The nanobody in this run covered the N-terminal loop and the adjoining helical surface of a plasmid stabilization protein from an unclassified Devosia. Arginines, a glutamate and a tryptophan lay there among aliphatic side chains. All structures and changes in binding described here were model predictions, untested by experiment.

Target sequence, possibly one domain of the protein: MRWSREATKNLVELEAFLARNRPPAAARAAQIILEGVRQLRTFPASGRPADDTIDGTRDLIVPFGDGGYDIRYVLIDDDVVINAIRHTRQAGF

Starting nanobody: QVQLVESGGGLVQVGGSLRLSCVVSGSESDLIDIGWYRQAPGKRREMVADIIGASLIDYAGSVKGRFTISRDNAKKTSYLQMNNVKPEDTGVYYCRLNYDGSYWGQGTQVTVSS

In silico complex, binder last:
Amino acid sequence: MRWSREATKNLVELEAFLARNRPPAAARAAQIILEGVRQLRTFPASGRPADDTIDGTRDLIVPFGDGGYDIRYVLIDDDVVINAIRHTRQAGF
Amino acid sequence: QVQLVESGGGLVQVGGSLRLSCVVSGSESDLIDIGWYRQAPGKRREMVADIIGASLIDYAGSVKGRFTISRDNAKKTSYLQMNNVKPEDTGVYYCRLNYDGSYWGQGTQVTVSS
């Protein structure tokens, strides 16, 4: 499993935002994201193919409250490369 | 250029402890995405412990509760504290800084003796 620089920046910014605005939620959100990462280590193909690409990009949605997090990744020779992490939006996702 | 140098490997008895260090040079940024991997003879390199983002830490199931990863960004150093070591912990330990294609150290040998 590898992380792009963009995915790492996404996660740092998300953690910082939650810590500033919703500190109790930050710890829970971090744990939920880590559970999604662990799922991808065990089941690399468990995310769904991204609707907007044909390059093998996949999305794993990790629910949290009324929304959740999207872990966007690709598989390269059975290795997971995480390209982005973002908070989901109910519309326009 | 980014360079990673592991140290602190050696011979350790079963149930003992060892602390590995990884010094990173040539990087201006914090060690946000640094981890430890190991390779035993005849096996694939596997993740041991990985710091992800600001605060996420993931451990391999085989080391959870026994090993602790940490970092000191002021010293540009990551540590792997290995406690209650087992024979299966024997191998070459590598640190990795993960930025699109990863930077690796040359490794440090850990040998667990009975």
């Amino acid at each position: 499993m590898r992380w792009s620089r963009e995915a790492t920046k996404n996660l740092v910014e998300l953690e910082a935002f939650l810590a500033r605005n919703r500190p109790p939620a930050a710890a829970r959100a971090a744990q939920i994201i880590l559970e999604g990462v662990r799922q991808l280590r065990t089941f690399p193909a468990s995310g769904r193919p991204a609707d907007d690409t044909i390059d093998g990009t996949r999305d794993l949605i990790v629910p949290f409250g009324d929304g959740g997090y999207d872990i966007r990744y690709v598989l390269i020779d059975d290795d997971v490369v995480i390209n982005a992490i973002r908070h989901t939006r109910q519309a326009g996702f | 250029q980014v360079q990673l140098v592991e140290s602190g490997g050696g011979l350790v008895q079963v149930g003992g402890s060892l602390r590995l260090s990884c010094v990173v040079s040539g990087s201006e940024s914090d060690l946000i995405d640094i981890g430890w991997y190991r390779q035993a003879p005849g096996k694939r390199r596997e993740m041991v412990a990985d710091i992800i983002g600001a605060s996420l830490i993931d451990y391999a199931g085989s080391v959870k509760g026994r090993f602790t990863i940490s970092r000191d960004n002021a010293k540009k150093t990551s540590y792997l504290q290995m406690n209650n070591v087992k024979p299966e912990d024997t191998g070459v330990y590598y640190c990795r800084l993960n930025y699109d294609g990863s930077y690796w150290g040359q490794g440090t040998q850990v040998t667990v003796s009975s």

Residues were numbered sequentially along each chain, without an antibody numbering scheme. Initially, the binder's CDR2 lay across the helices, reaching target Glu15, Leu34, Arg38 and Arg41. CDR1 touched target Thr8, and CDR3 met target Met1, Trp3 and Arg5. Each candidate carried one binder substitution and was compared with the incumbent, the best design up to that point.

## Candidate 1: Ile52Arg

Ile52Arg, in CDR2, ranked lower than the starting design. The isoleucine had rested against target Trp3 and Leu11, whereas the variant could not be placed reliably. A long, charged side chain probably suited that nonpolar patch poorly.

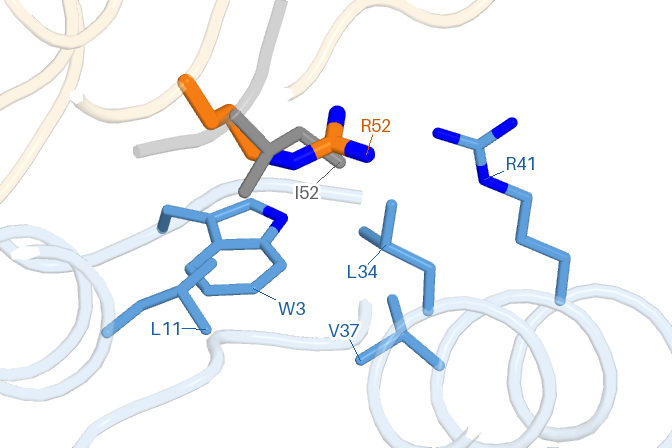
Ile52Arg near target Trp3, Leu11, Leu34, Val37 and Arg41, with the old side chain gray, the new one orange and target residues blue. These views use one predicted model apiece and draw its polar contacts as dashes; the text counts only contacts that most of the models share.

## Candidate 2: Ile57Thr

With Ile57Thr, also in CDR2, the modelled interaction got weaker. Ile57 had only grazed target Leu34, yet the smaller, more polar threonine left the binder's position uncertain. So marginal a contact did not explain the result.

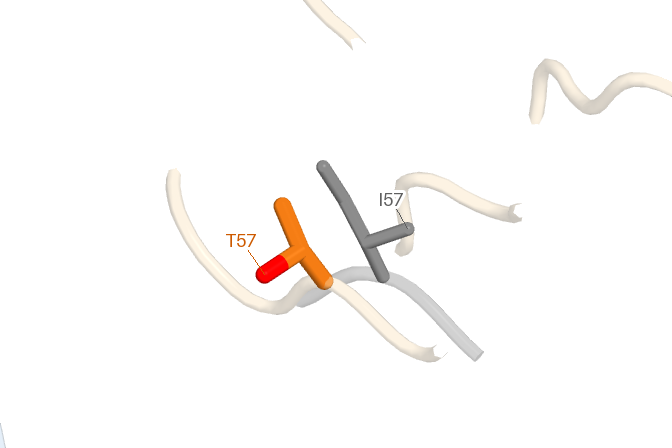
Ile57Thr, with no target residue close enough to draw.

## Candidate 3: Tyr99Asp

Tyr99Asp, in CDR3, improved the modelled interface and became the incumbent. Tyrosine had leaned on target Arg5, while aspartate formed a backbone-to-backbone hydrogen bond with target Trp3 in a shifted pose. Binder Ile32 gained packing on Trp3, and binder Asp33 gained a hydrogen bond to it and a salt bridge to target Arg41.

Binder Leu56 left target Leu11, Asp58 lost its bridge to Arg41, and framework Lys64 moved clear of the like-charged target Arg38. The benefit may have come from this rearrangement as a whole.

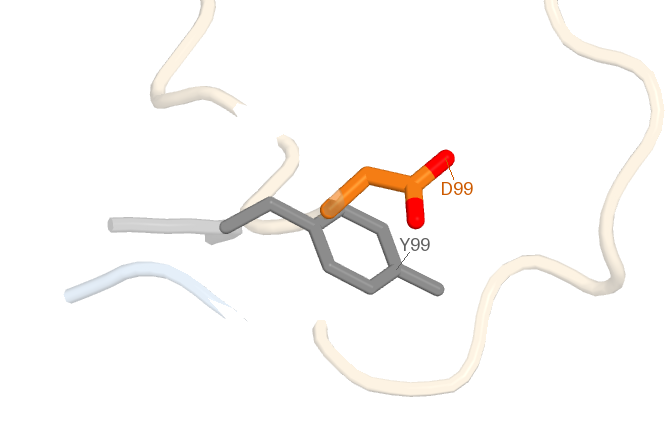
Tyr99Asp, with the old binder laid onto the new pose and no target residue close enough to draw.

## Candidate 4: Asp99Asn

The modelled interface deteriorated with Asp99Asn. No dependable pose emerged, although asparagine had the same backbone groups with which aspartate had bonded to target Trp3. That contact alone could not account for the difference.

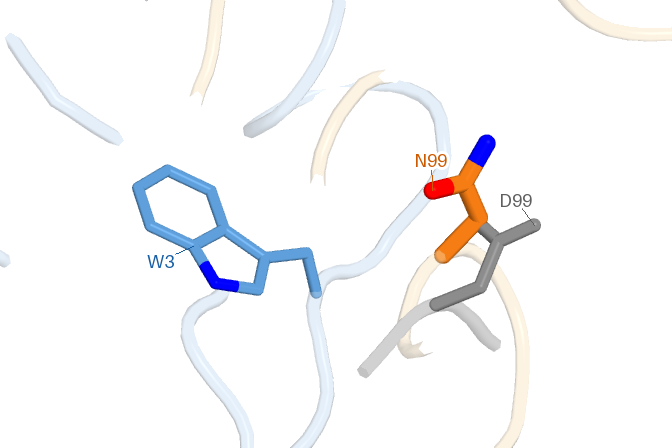
Asp99Asn beside target Trp3.

## Candidate 5: Asp99Ser

Asp99Ser ranked about level with the incumbent, so aspartate stayed. Serine preserved the backbone hydrogen bond to target Trp3, suggesting that negative charge was not essential here.

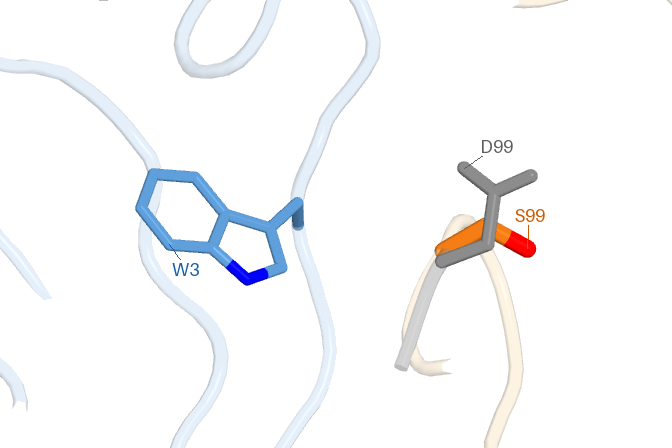
Asp99Ser beside target Trp3.

## Candidate 6: Ser55Lys

Ser55Lys, in CDR2, made the modelled interaction much weaker. Serine had hydrogen-bonded to target Glu15 through both backbone and side chain. Lysine offered an opposite charge to the glutamate but yielded no trustworthy pose, perhaps because it was too long for this close arrangement.

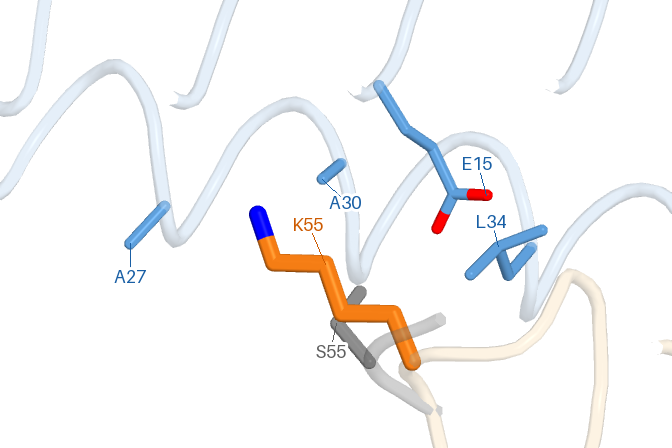
Ser55Lys laid onto the earlier pose, near target Glu15, Ala27, Ala30 and Leu34.

## Candidate 7: Ile32Gly

Ile32Gly, in CDR1, left the modelled interface about as good as before and was not kept. Isoleucine's packing on target Trp3 and Thr8 vanished, and the pose shifted. Binder Asp33 traded its bonds with target Trp3 and Arg41 for a hydrogen bond to Thr8. Binder Ile52 left target Leu34 and, along with Leu56, settled on target Leu11. These gains plausibly offset the losses.

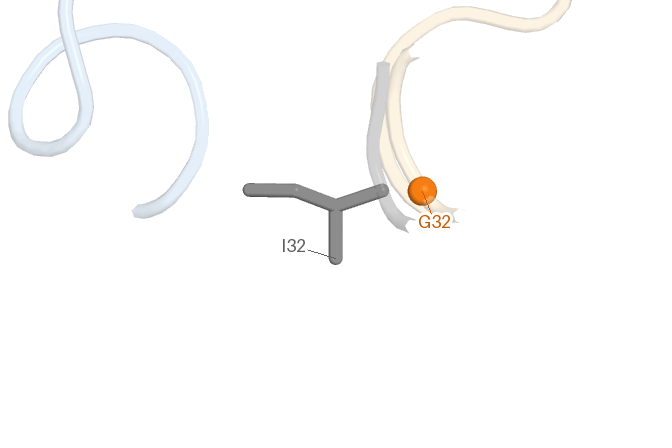
Ile32Gly, with the old binder laid onto the new pose and no target residue close enough to draw.

## Candidate 8: Asp99Leu

Asp99Leu ranked lower. Where aspartate had held a backbone bond to target Trp3, leucine gave no reliable placement. Aspartate and serine may have favored a suitable loop shape, but since asparagine also fared worse, polarity alone was no explanation.

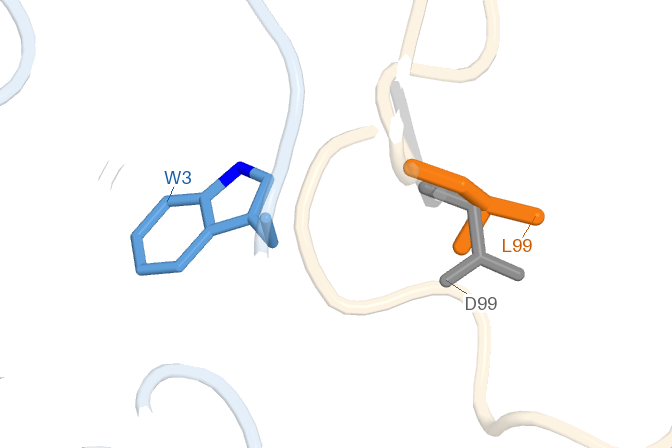
Asp99Leu laid onto the earlier pose, beside target Trp3.

## Candidate 9: Leu56Tyr

The modelled interface deteriorated sharply with Leu56Tyr in CDR2. Leucine had packed against target Leu34, and the variant could not be positioned with confidence. A rigid aromatic ring was probably too bulky so near the helix.

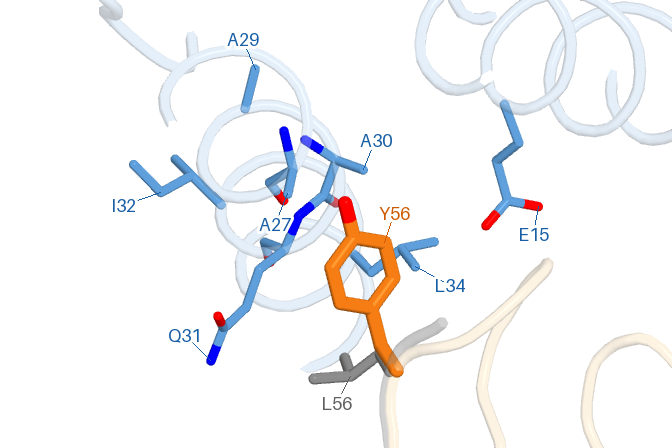
Leu56Tyr laid onto the earlier pose, near target Glu15, Ala27, Ala30, Gln31 and Leu34.

## Candidate 10: Asp100Tyr

Asp100Tyr, in CDR3, ranked far lower. The aspartate had only brushed target Arg2 and Trp3, yet the variant lacked a credible pose. Those faint contacts left the size of the drop unexplained.

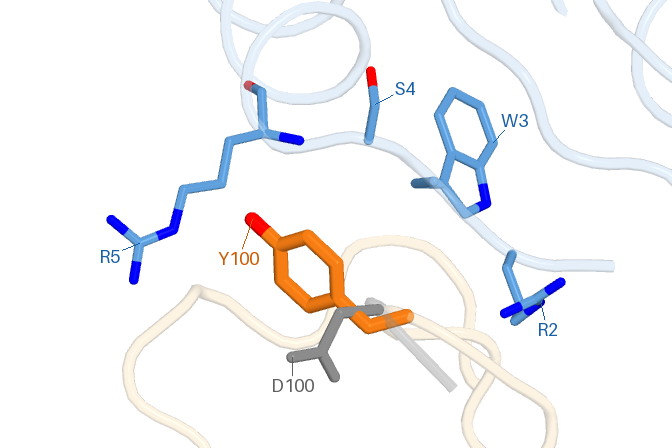
Asp100Tyr laid onto the earlier pose, near target Arg2, Trp3, Ser4 and Arg5.

## Candidate 11: Ser55Ile

With Ser55Ile, the modelled interaction became far weaker. Isoleucine had no hydroxyl to offer target Glu15, and the pose became uncertain. As with lysine, added bulk may have disrupted the short-range bonding that serine allowed.

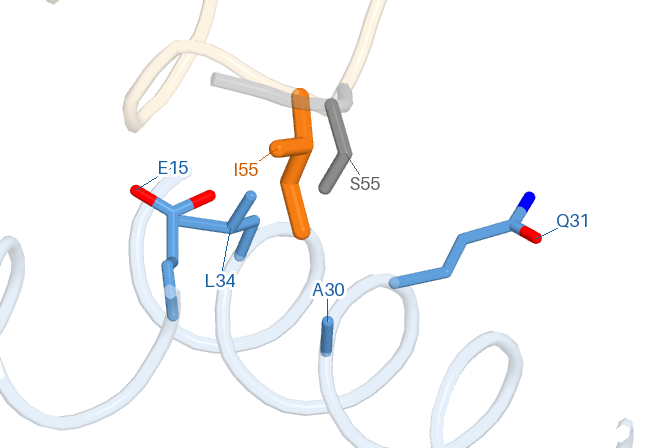
Ser55Ile laid onto the earlier pose, near target Glu15, Ala30, Gln31 and Leu34.

## Candidate 12: Asp33Asn

Asp33Asn, in CDR1, strengthened the modelled interaction and was carried forward with Asp99. Aspartate had packed against and hydrogen-bonded to target Trp3, and had paired with target Arg41. Asparagine hydrogen-bonded to target Thr8 instead, and binder Asp58 regained the bridge to Arg41.

Binder Ile32 moved from Trp3 to target Val12, Ile52 left target Leu34, Asn98 left target Met1, and Lys64 again approached target Arg38. A neutral amide, able to donate as well as accept hydrogen bonds, apparently suited this spot better than a charge.

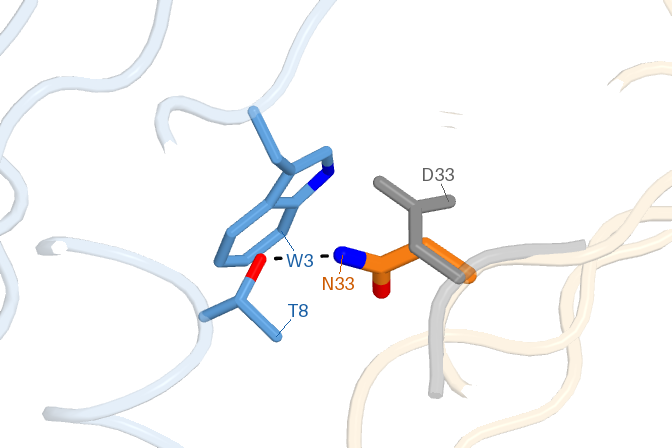
Asp33Asn near target Trp3 and Thr8, with the old binder laid onto the new pose.

## Candidate 13: Ser55Asp

Ser55Asp ranked lower than the new incumbent. The backbone hydrogen bond to target Glu15 survived, but the side-chain bond did not. A carboxylate could not ordinarily donate to the glutamate and probably repelled it. Like lysine and isoleucine, aspartate lacked serine's small hydroxyl.

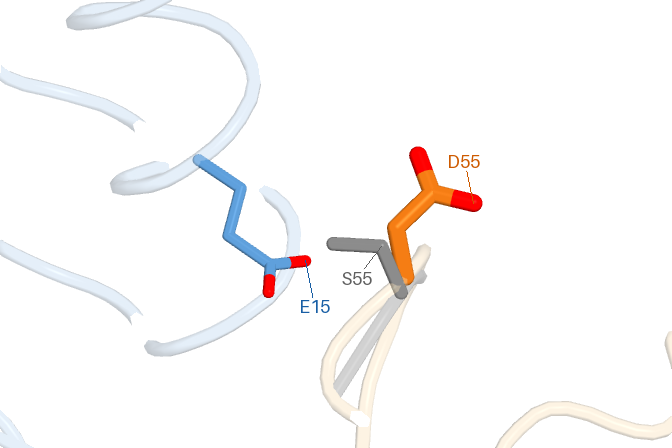
Ser55Asp beside target Glu15.

## Candidate 14: Ile32Tyr

The modelled interface improved with Ile32Tyr, which joined the incumbent. Tyrosine lay against target Thr8 and Val12, just as isoleucine had. Its broad ring may have covered them more fully, although glycine's neutral result in an earlier design suggested that this packing was not indispensable.

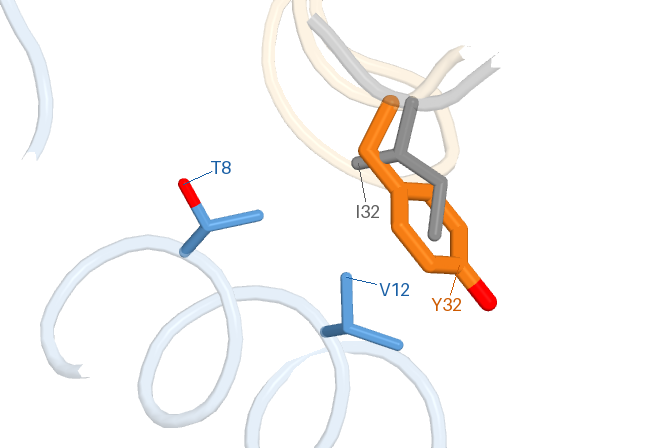
Ile32Tyr against target Thr8 and Val12.

## Candidate 15: Ile57Ser

Ile57Ser weakened the modelled interaction. Isoleucine had skimmed target Leu34 and Arg38, serine skimmed only Leu34, and neighboring binder Leu56 lost its packing on target Glu15. Together with the threonine result, this hinted that Ile57 helped by supporting the shape of CDR2.

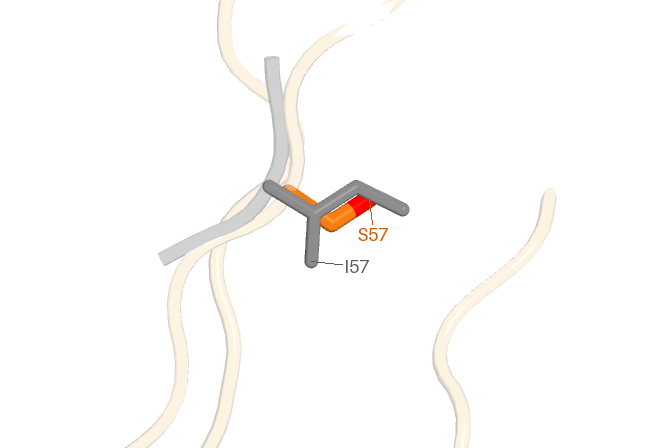
Ile57Ser, with no target residue close enough to draw.

## Candidate 16: Ser102Ile

Ser102Ile, in CDR3, ranked higher and became the incumbent. Serine had scarcely reached target Arg2, whereas isoleucine packed against it, presumably using the nonpolar stretch of the arginine side chain. This seemed to outweigh the loss of binder Asn98's packing on target Trp3 and of Asp100's hydrogen bond to the backbone of target Arg5.

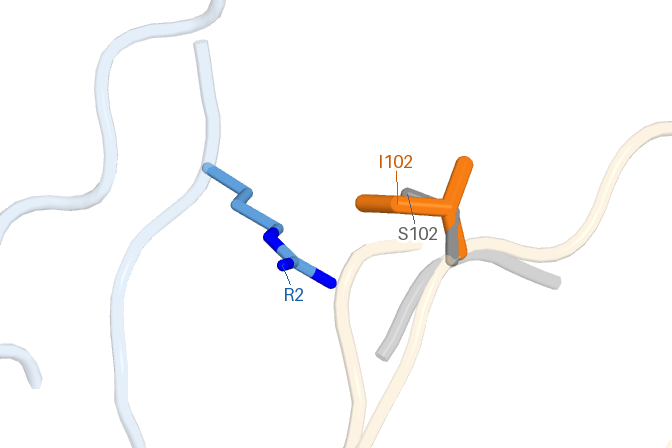
Ser102Ile against target Arg2.

## Candidate 17: Asn33Asp

Returning to aspartate with Asn33Asp made the modelled interaction much weaker. Asparagine had packed on target Trp3 and hydrogen-bonded to Thr8, while aspartate made only glancing contact with target Arg2 and Trp3. Binder Ile52 gained packing on target Leu11, but Asp100 lost its salt bridge to target Arg5. The result reinforced the preference for the amide.

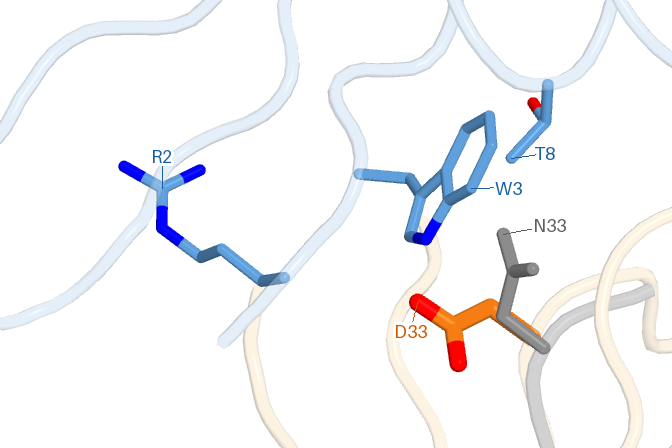
Asn33Asp near target Arg2, Trp3 and Thr8.

## Candidate 18: Asp100Tyr

Made on the current incumbent, Asp100Tyr left the ranking essentially unchanged and was not adopted. Tyrosine kept the packing on target Arg5 but gave up the salt bridge, while binder Asn98 regained packing on target Trp3. The same substitution had ranked far lower before Asn33, Tyr32 and Ile102 were present, so its effect evidently depended on the surrounding design.

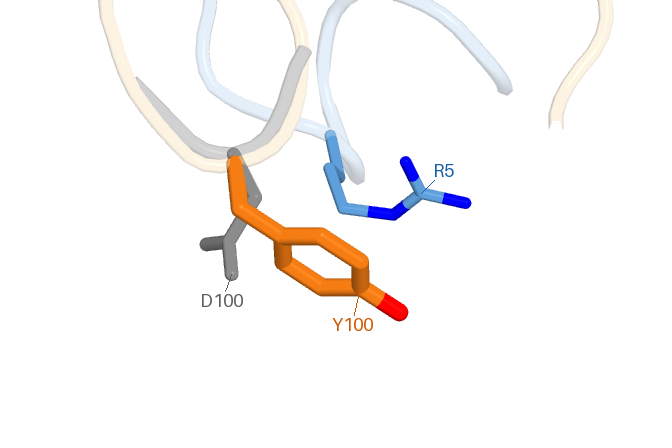
Asp100Tyr against target Arg5.

## Candidate 19: Asp50Glu

The modelled interaction held steady with Asp50Glu in CDR2, and the incumbent remained. Both acids formed a salt bridge with target Arg41, whose flexible side chain presumably accommodated the extra length.

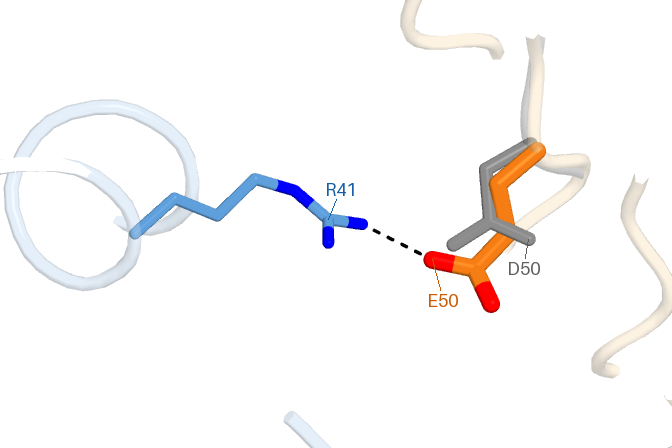
Asp50Glu beside target Arg41.

## The final design and the target's preferences

Candidate 16 was the best design overall, carrying Ile32Tyr, Asp33Asn, Tyr99Asp and Ser102Ile. It ranked far higher than the start, and its interface was predicted with confidence.

Final nanobody: QVQLVESGGGLVQVGGSLRLSCVVSGSESDLYNIGWYRQAPGKRREMVADIIGASLIDYAGSVKGRFTISRDNAKKTSYLQMNNVKPEDTGVYYCRLNDDGIYWGQGTQVTVSS

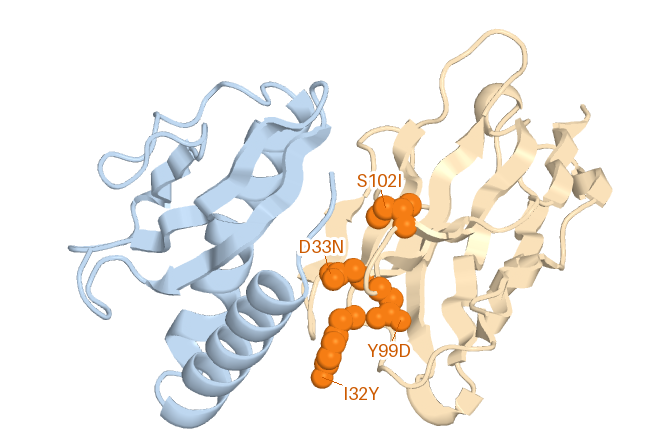
The whole final complex, with the target pale blue, the binder pale orange and side chains that differ from the start as orange spheres.

On the helices, the predictions favored a compact, closely fitted CDR2. Binder Ser55 and the backbone of Ala54 hydrogen-bonded to target Glu15, while Leu56 covered target Leu11, Ala30 and Ile33. Isoleucine was preferred at binder position 52, against target Trp3, and at the barely contacting position 57. Acids met the target's positive charges, with either aspartate or glutamate at binder position 50 for Arg41, and Asp58, never varied, for Arg38 and Arg41.

In CDR1, the predictions favored an aromatic ring at position 32, over target Thr8 and Val12, and a neutral amide at 33, between target Trp3 and Thr8. In CDR3, Arg96 and Asn98 bonded to the backbone of the target's N-terminal loop, and a hydrophobic side chain at 102 suited target Arg2. Aspartate or serine did best at 99, although that residue was not among the final contacts. Position 100, facing target Arg5, accepted tyrosine as well as aspartate only in the later design.

The predictions argued against arginine at binder position 52, larger or charged side chains at 55, tyrosine at 56, small polar residues at 57, aspartate at 33, and tyrosine, asparagine or leucine at 99.